Nanobody mutations against transcription elongation factor SPT4 homolog 1

The target, SPT4 homolog 1 from Streptophyta: MGEAPAQIPTSFGHELRACLRCRLVKTYDQFRDSGCENCPFFKIEDDHERIVDVTTPNFNGIISMMDPRRSWAARWLRIGKFAPGCYTLAVSEALPEEMQFICQQARVQYVPPKRI

The starting nanobody: QVQLVESGGGSVQAGGSLRLSCAASGNTFRIFRLGWFRQAPGKEREGVAALFMLRGRTYYADSVKGRFTVSLDNAKNTVYLQMNSLKPEDTALYYCAASQLPPPTSSEIFENFQYWGQGTQVTVSA

Predicted starting complex, target first:
């Protein structure tokens, strides 16, 4: 009935990464095989360098969000427009300027992380 | 908008070295990639080396790996190509190039360069 969810991480081991734009959390292999469901414009499938450019292993906290469009927490976390899935509460790095340019070309919003 | 001027070309015997320079001027804000290309007589232009600003990654054509090194002096807005162990096959007109666009994919290293210099000749005699 609802939107198709993003993949859920198959393991919580060493290779979890978060998208620097939408904060979706998946394994490296899931990003490599299927990309970021919210950010297809990054075109990261089978592209190790692009995966490293737009995802980070340095994130804090994970929340499962089954209905982000109706969740107060999802609005507060600015993920209410994104697919259901696992999301990080915070990332430690900003999306690189080169990748922010790609967001501009795709006409999608990027909000950098708060510093403190 | 971006002007590129190459220098450092010349003639050298096989086994020798040359260092090419490329000074960038004009609207150099947010250059994402710098590269060196070459064109030998009767051949298509080919990519030789590239430097991506994001994480400082460098890439080389297989024919020059281990012999050529690309580097950047940000203070001088100048990119260099150090060419060692030169071979007659390296004889070509060498171009500096720059782009304010990301590559289409990271594997398309030498695609969509926007700005080009006029070239500097490198001649390697046997």

The site is largely helical and acidic. One target stretch supplies Lys43, Asp47, Glu49, Arg50, Val52 and Asp53; another, from Pro96 to Gln105, places Glu97 and Glu98 beside hydrophobic Met99, Phe101 and Ile102. Numbering is sequential along each chain, with no antibody scheme, and residues below are the nanobody's unless marked as the target's.

All structures and outcomes here are computed, and none was measured. Each variant is built on and compared with the baseline, the best design so far.

1. L101E with S106P is predicted to bind far more weakly. In the baseline's CDR3, Leu101 rests against target Phe101, while Ser106 hydrogen-bonds to target Asp47 through both backbone and side chain. The variant has no reliable pose. Proline cannot donate either bond and glutamate brings negative charge to an acidic site, so either could be responsible.

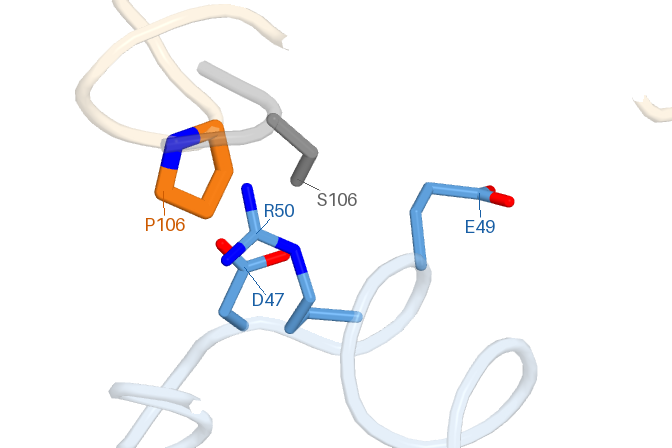
S106P overlaid on the baseline pose, with the old side chain gray, the new one orange, and target Asp47, Glu49 and Arg50 blue. Here and below, any dashes link polar atoms that lie close in one sampled model; a bond that most other predictions lack is treated as absent in the text.

2. L101W with S106D is expected to hurt badly, and the model cannot place the nanobody with confidence. Tryptophan may be too bulky for leucine's spot on target Phe101, and aspartate would probably repel target Asp47, the serine's former partner.

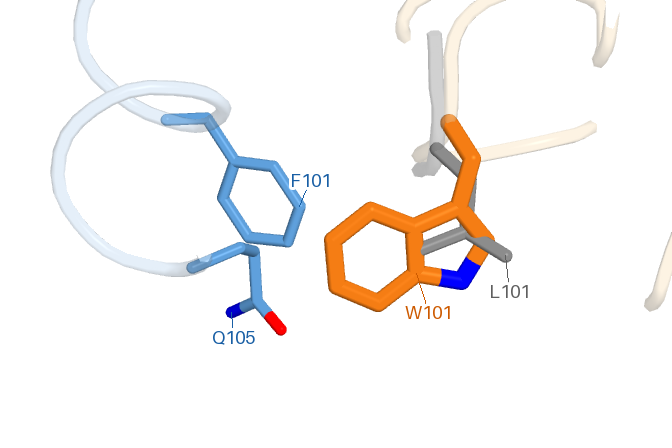
L101W overlaid on the baseline pose, near target Phe101 and Gln105.

3. P104G with S106I gives much weaker predicted binding. Pro104 only grazes target Arg50 but may stiffen CDR3, which glycine would loosen. Isoleucine lacks the hydroxyl that bonds to target Asp47. Without a dependable pose, both explanations are tentative.

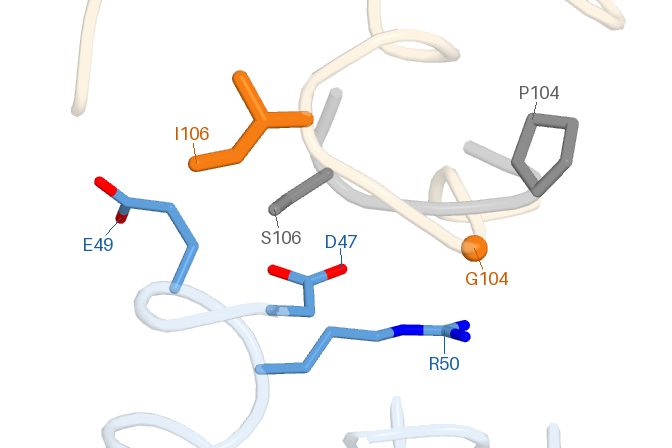
S106I and P104G with target Asp47, Glu49 and Arg50.

4. F32V with S106Y is predicted to bind more weakly. Phe32 in CDR1 lies against target Glu97, Glu98 and Phe101, a surface valine probably cannot span, while tyrosine may crowd target Asp47. The new contacts are uncertain.

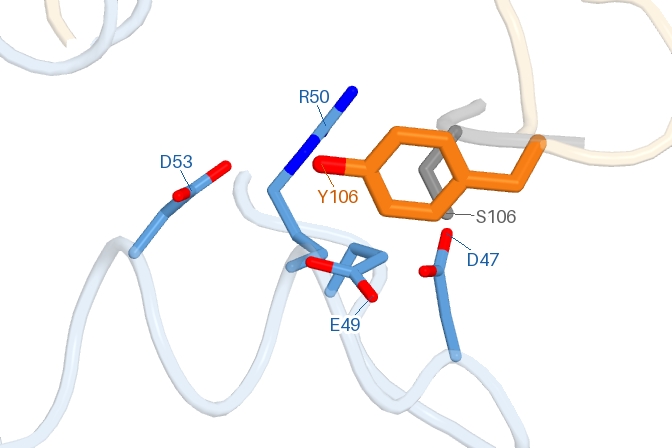
S106Y overlaid on the baseline pose, near target Asp47, Glu49, Arg50 and Asp53.

5. R57Y, L101I and P102N together are expected to hurt greatly. Arg57 in CDR2 forms salt bridges with target Glu49 and Asp53, Leu101 touches target Phe101, and Pro102 nestles among target Glu98, Phe101 and Ile102. No convincing pose emerges, plausibly because charge pairing and hydrophobic fit are disturbed at once.

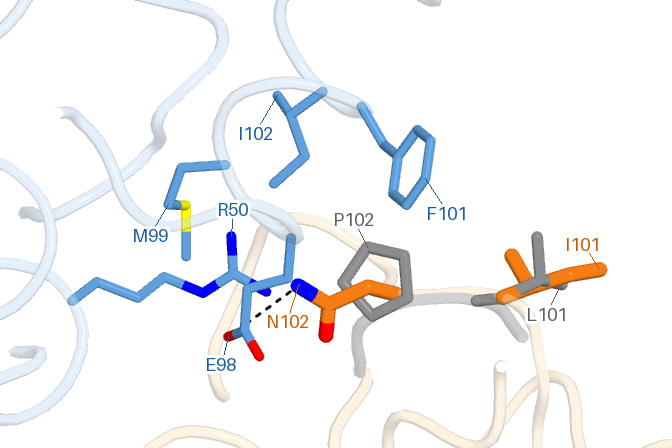
P102N and L101I with target Glu98, Phe101 and Ile102.

6. L54I with Y59K is predicted to bind more tightly and becomes the baseline. In CDR2, Tyr59 hardly reaches target Glu49, whereas Lys59 forms a salt bridge with it. Ile54 keeps leucine's contacts with target Asp53 and Pro96 but leaves target Glu98. Arg55 trades its bridge to target Glu49 and its packing against target Val52 for a hydrogen bond to that valine's backbone, and Ser106 loses its backbone bond. The added positive charge probably suits this patch, though neither mutation is tested alone.

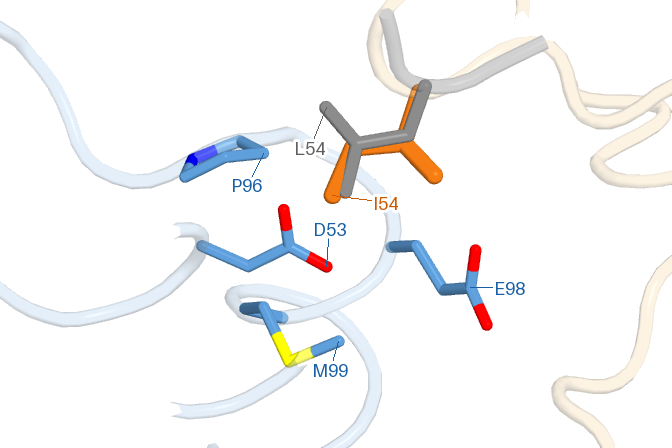
L54I with target Asp53, Pro96, Glu98 and Met99.

7. F52R with P103L is expected to help, and both carry forward. Phe52 in CDR2 has no stable contact, but Arg52 bridges to target Asp53 and Glu98, despite sitting near positive target Arg50. Leu103 keeps the backbone bond to target Arg50 and adds one to target Glu98, plausibly through the amide hydrogen that proline lacks. Pro104 and Ser106 also gain backbone bonds, while Lys59's salt bridge and Leu101's packing disappear.

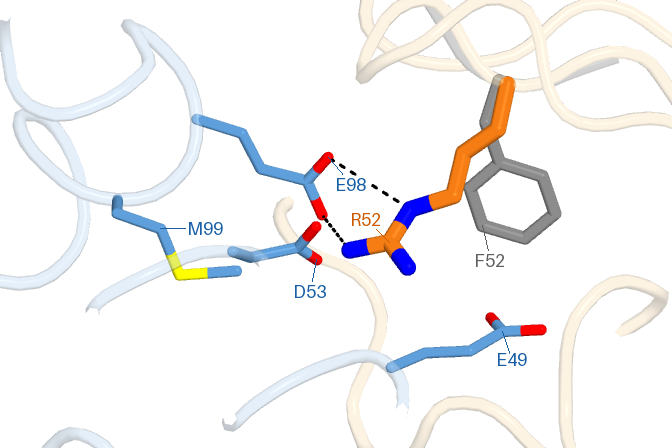
F52R with target Glu49, Asp53, Glu98 and Met99.

8. With R57S and P102H, predicted binding falls sharply. Serine is too short and neutral to replace Arg57 against target Glu49 and Asp53, and histidine may fit proline's hydrophobic niche poorly. The modelled pose is too uncertain to show new contacts.

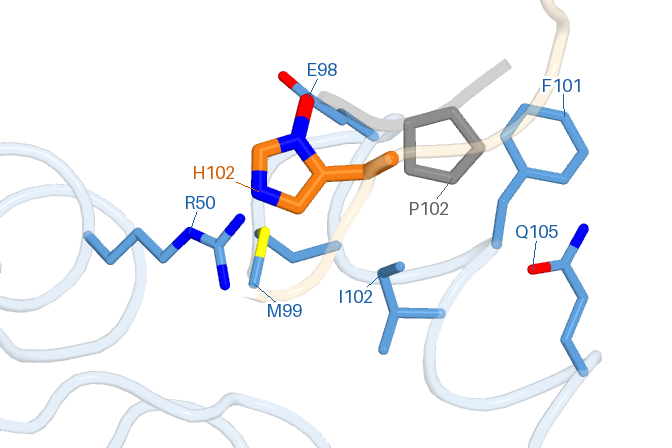
P102H with target Glu98, Phe101, Ile102 and Gln105.

9. P102H with P104T is expected to hurt. His102 retains proline's packing partners and adds a hydrogen bond to target Gln105, but Thr104 loses the backbone bond to target Arg50. An extra bond evidently guarantees nothing. The milder drop than in variant 8 suggests that losing Arg57 matters there.

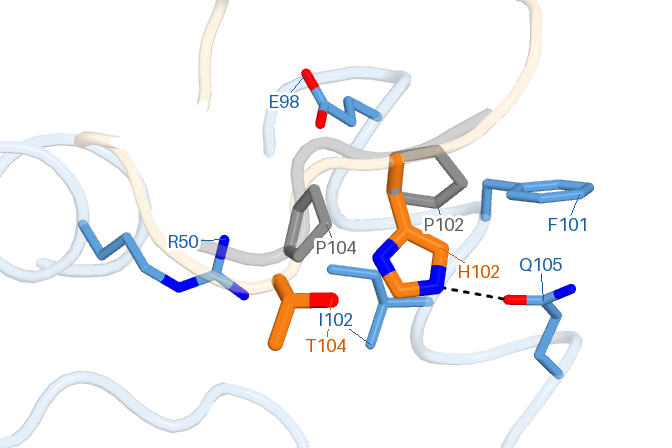
P102H and P104T with target Arg50, Glu98, Phe101, Ile102 and Gln105.

10. R55H with P104V leaves predicted binding about the same, so the baseline stays. His55 touches target Val52 but lacks arginine's hydrogen bond to it and the salt bridge to target Asp53. Val104 gives up the backbone bond to target Arg50. These bonds appear dispensable, which hints that His102 is the liability in variant 9.

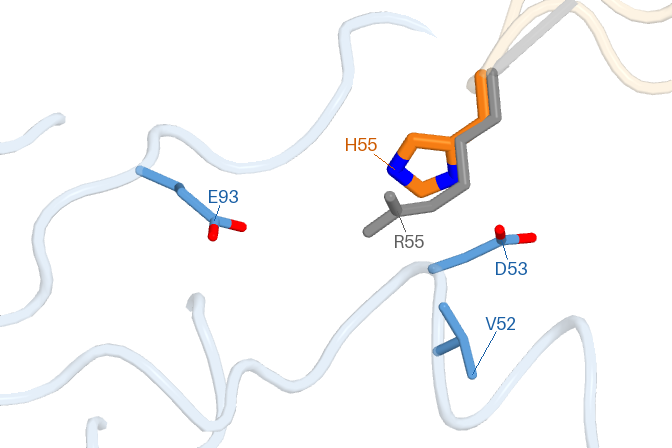
R55H with target Val52, Asp53 and Glu93.

11. P102L with S106G is predicted to bind much more weakly. Leu102 meets the same residues as proline, but Gly106 loses serine's hold on target Asp47 and Glu49. Leu103 also loses both backbone bonds and Arg52 its bridge to target Asp53, although Thr105 gains a bond to target Arg50. Removing a proline while adding a glycine may let CDR3 slip.

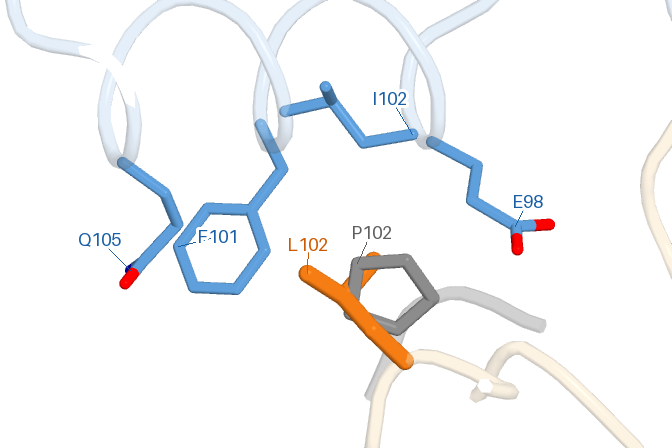
P102L with target Glu98, Phe101, Ile102 and Gln105.

12. R55K, T105S and S106G together are expected to help, giving a new baseline. Where Thr105 only brushes the surface, Ser105 packs against target Lys43 and hydrogen-bonds to its backbone and to target Asp47. Gly106 keeps a backbone bond to that aspartate. Lys55 retains only the packing against target Val52, and Pro104's backbone bond goes. Ser105 may take over the hydroxyl's job, which, with Pro102 intact, could explain why glycine is tolerated here.

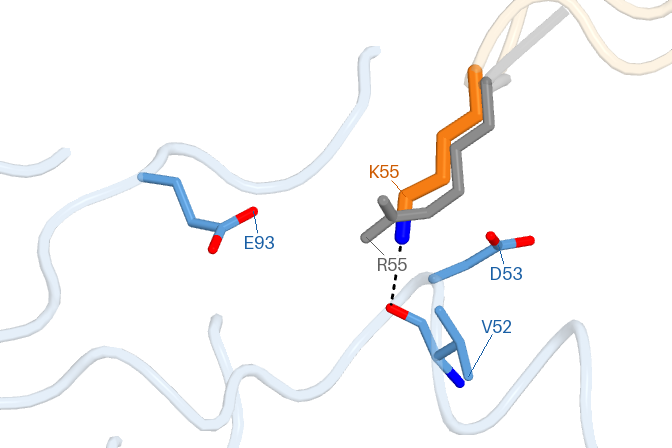
R55K with target Val52, Asp53 and Glu93.

13. Combining F32N, S105W and G106Y weakens predicted binding severely. Asparagine gives up the aromatic surface facing target Phe101, and two large rings replace the small residues beside target Asp47. Lost packing and crowding are both plausible, but there is no trustworthy pose to check.

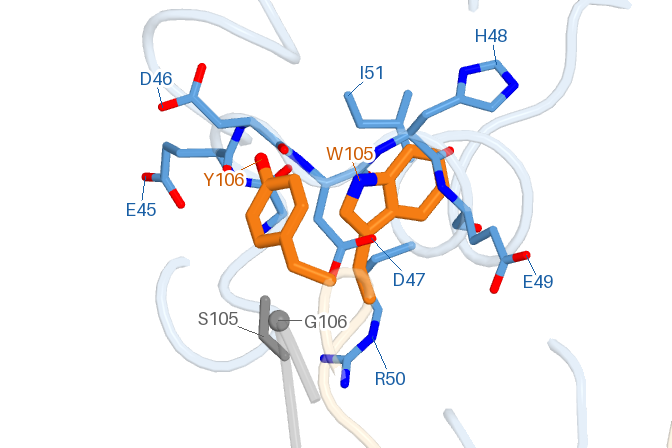
S105W and G106Y overlaid on the baseline pose, beside target Ile44 through Ile51.

14. F32R, R52L and P102S are expected to hurt heavily as a set. Leucine cannot make Arg52's salt bridges, which now reach target Glu49, Asp53 and Glu98, and the other mutations remove two rings that lie against target Phe101. The model finds no settled placement, so the causes cannot be separated.

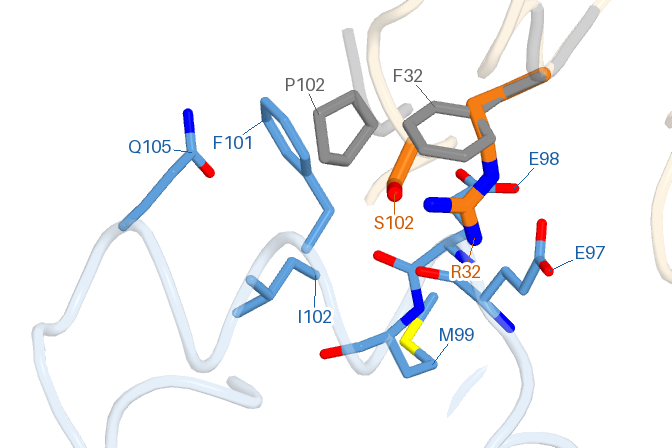
F32R and P102S overlaid on the baseline pose, near target Glu97, Glu98, Phe101 and Ile102.

15. I54T with Q100R makes little predicted difference and is not kept. Thr54 still touches target Asp53 and Pro96, exchanging contact with target Met99 for a hydrogen bond to target Glu98. Arg100, like the glutamine, only skims target Phe101. Lys55 gains a salt bridge to target Glu93, without evident net benefit.

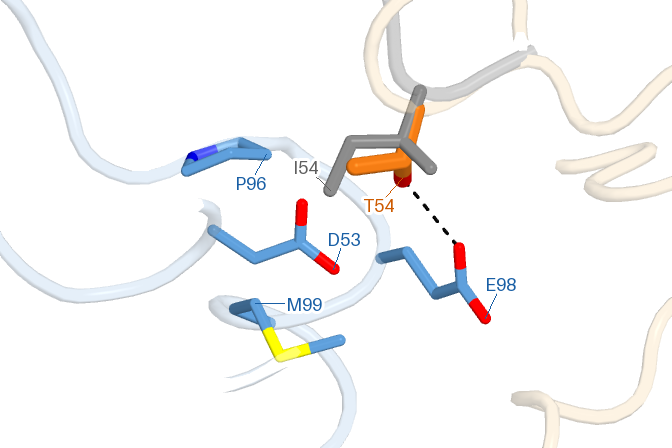
I54T with target Asp53, Pro96, Glu98 and Met99.

16. The variant with F32G, I54V and G106R is predicted to bind far more weakly. Glycine removes the side chain facing target Glu97, Glu98 and Phe101, and valine shortens the one against target Pro96. Arginine may be too large beside target Asp47 despite its favorable charge. No pose is firm enough to confirm this.

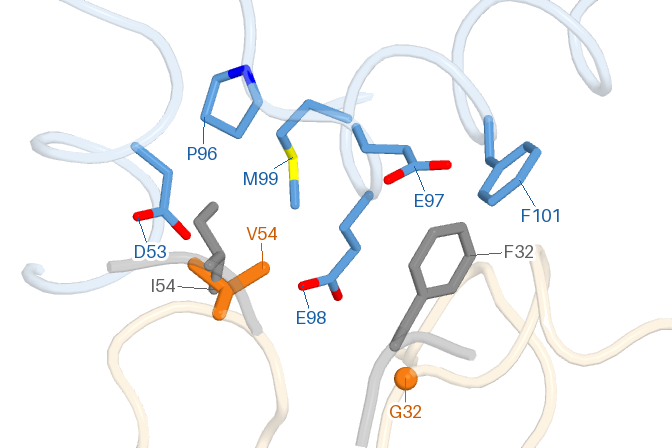
I54V and F32G with target Asp53, Pro96, Glu97, Glu98 and Phe101.

The best design overall is variant 12, carrying F52R, L54I, R55K, Y59K, P103L, T105S and S106G. It is predicted to bind far more tightly than the start, with moderate confidence in the modelled interface.

Its sequence: QVQLVESGGGSVQAGGSLRLSCAASGNTFRIFRLGWFRQAPGKEREGVAALRMIKGRTKYADSVKGRFTVSLDNAKNTVYLQMNSLKPEDTALYYCAASQLPLPSGSEIFENFQYWGQGTQVTVSA

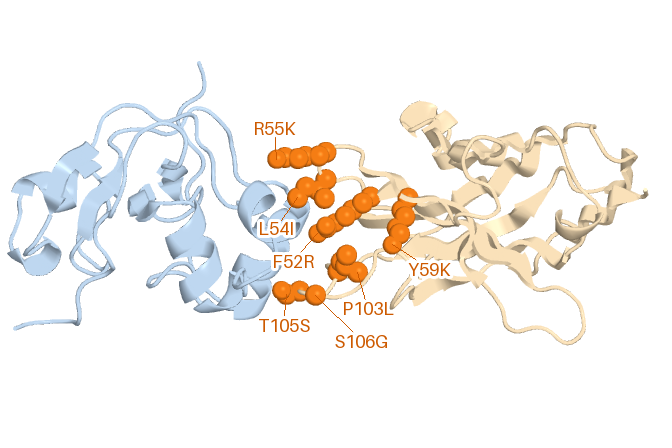
The final complex, with the target pale blue, the nanobody pale orange and the mutated side chains as orange spheres.

The predictions favor positive charge in CDR2, with Arg52 and Arg57 facing the acidic cluster of target Glu49, Asp53 and Glu98. They favor hydrophobic Phe32, Leu101 and Pro102 around target Phe101, a backbone at position 103 able to bond to target Arg50 and Glu98, and small residues at 105 and 106 that offer hydrogen bonds to target Asp47. Positions 54 and 55 look more forgiving.

They disfavor replacing Phe32 or Pro102, removing either arginine, and putting bulk at 105 or 106, or proline or aspartate at 106. Since every variant combines mutations, each of these preferences is an inference from the overall pattern.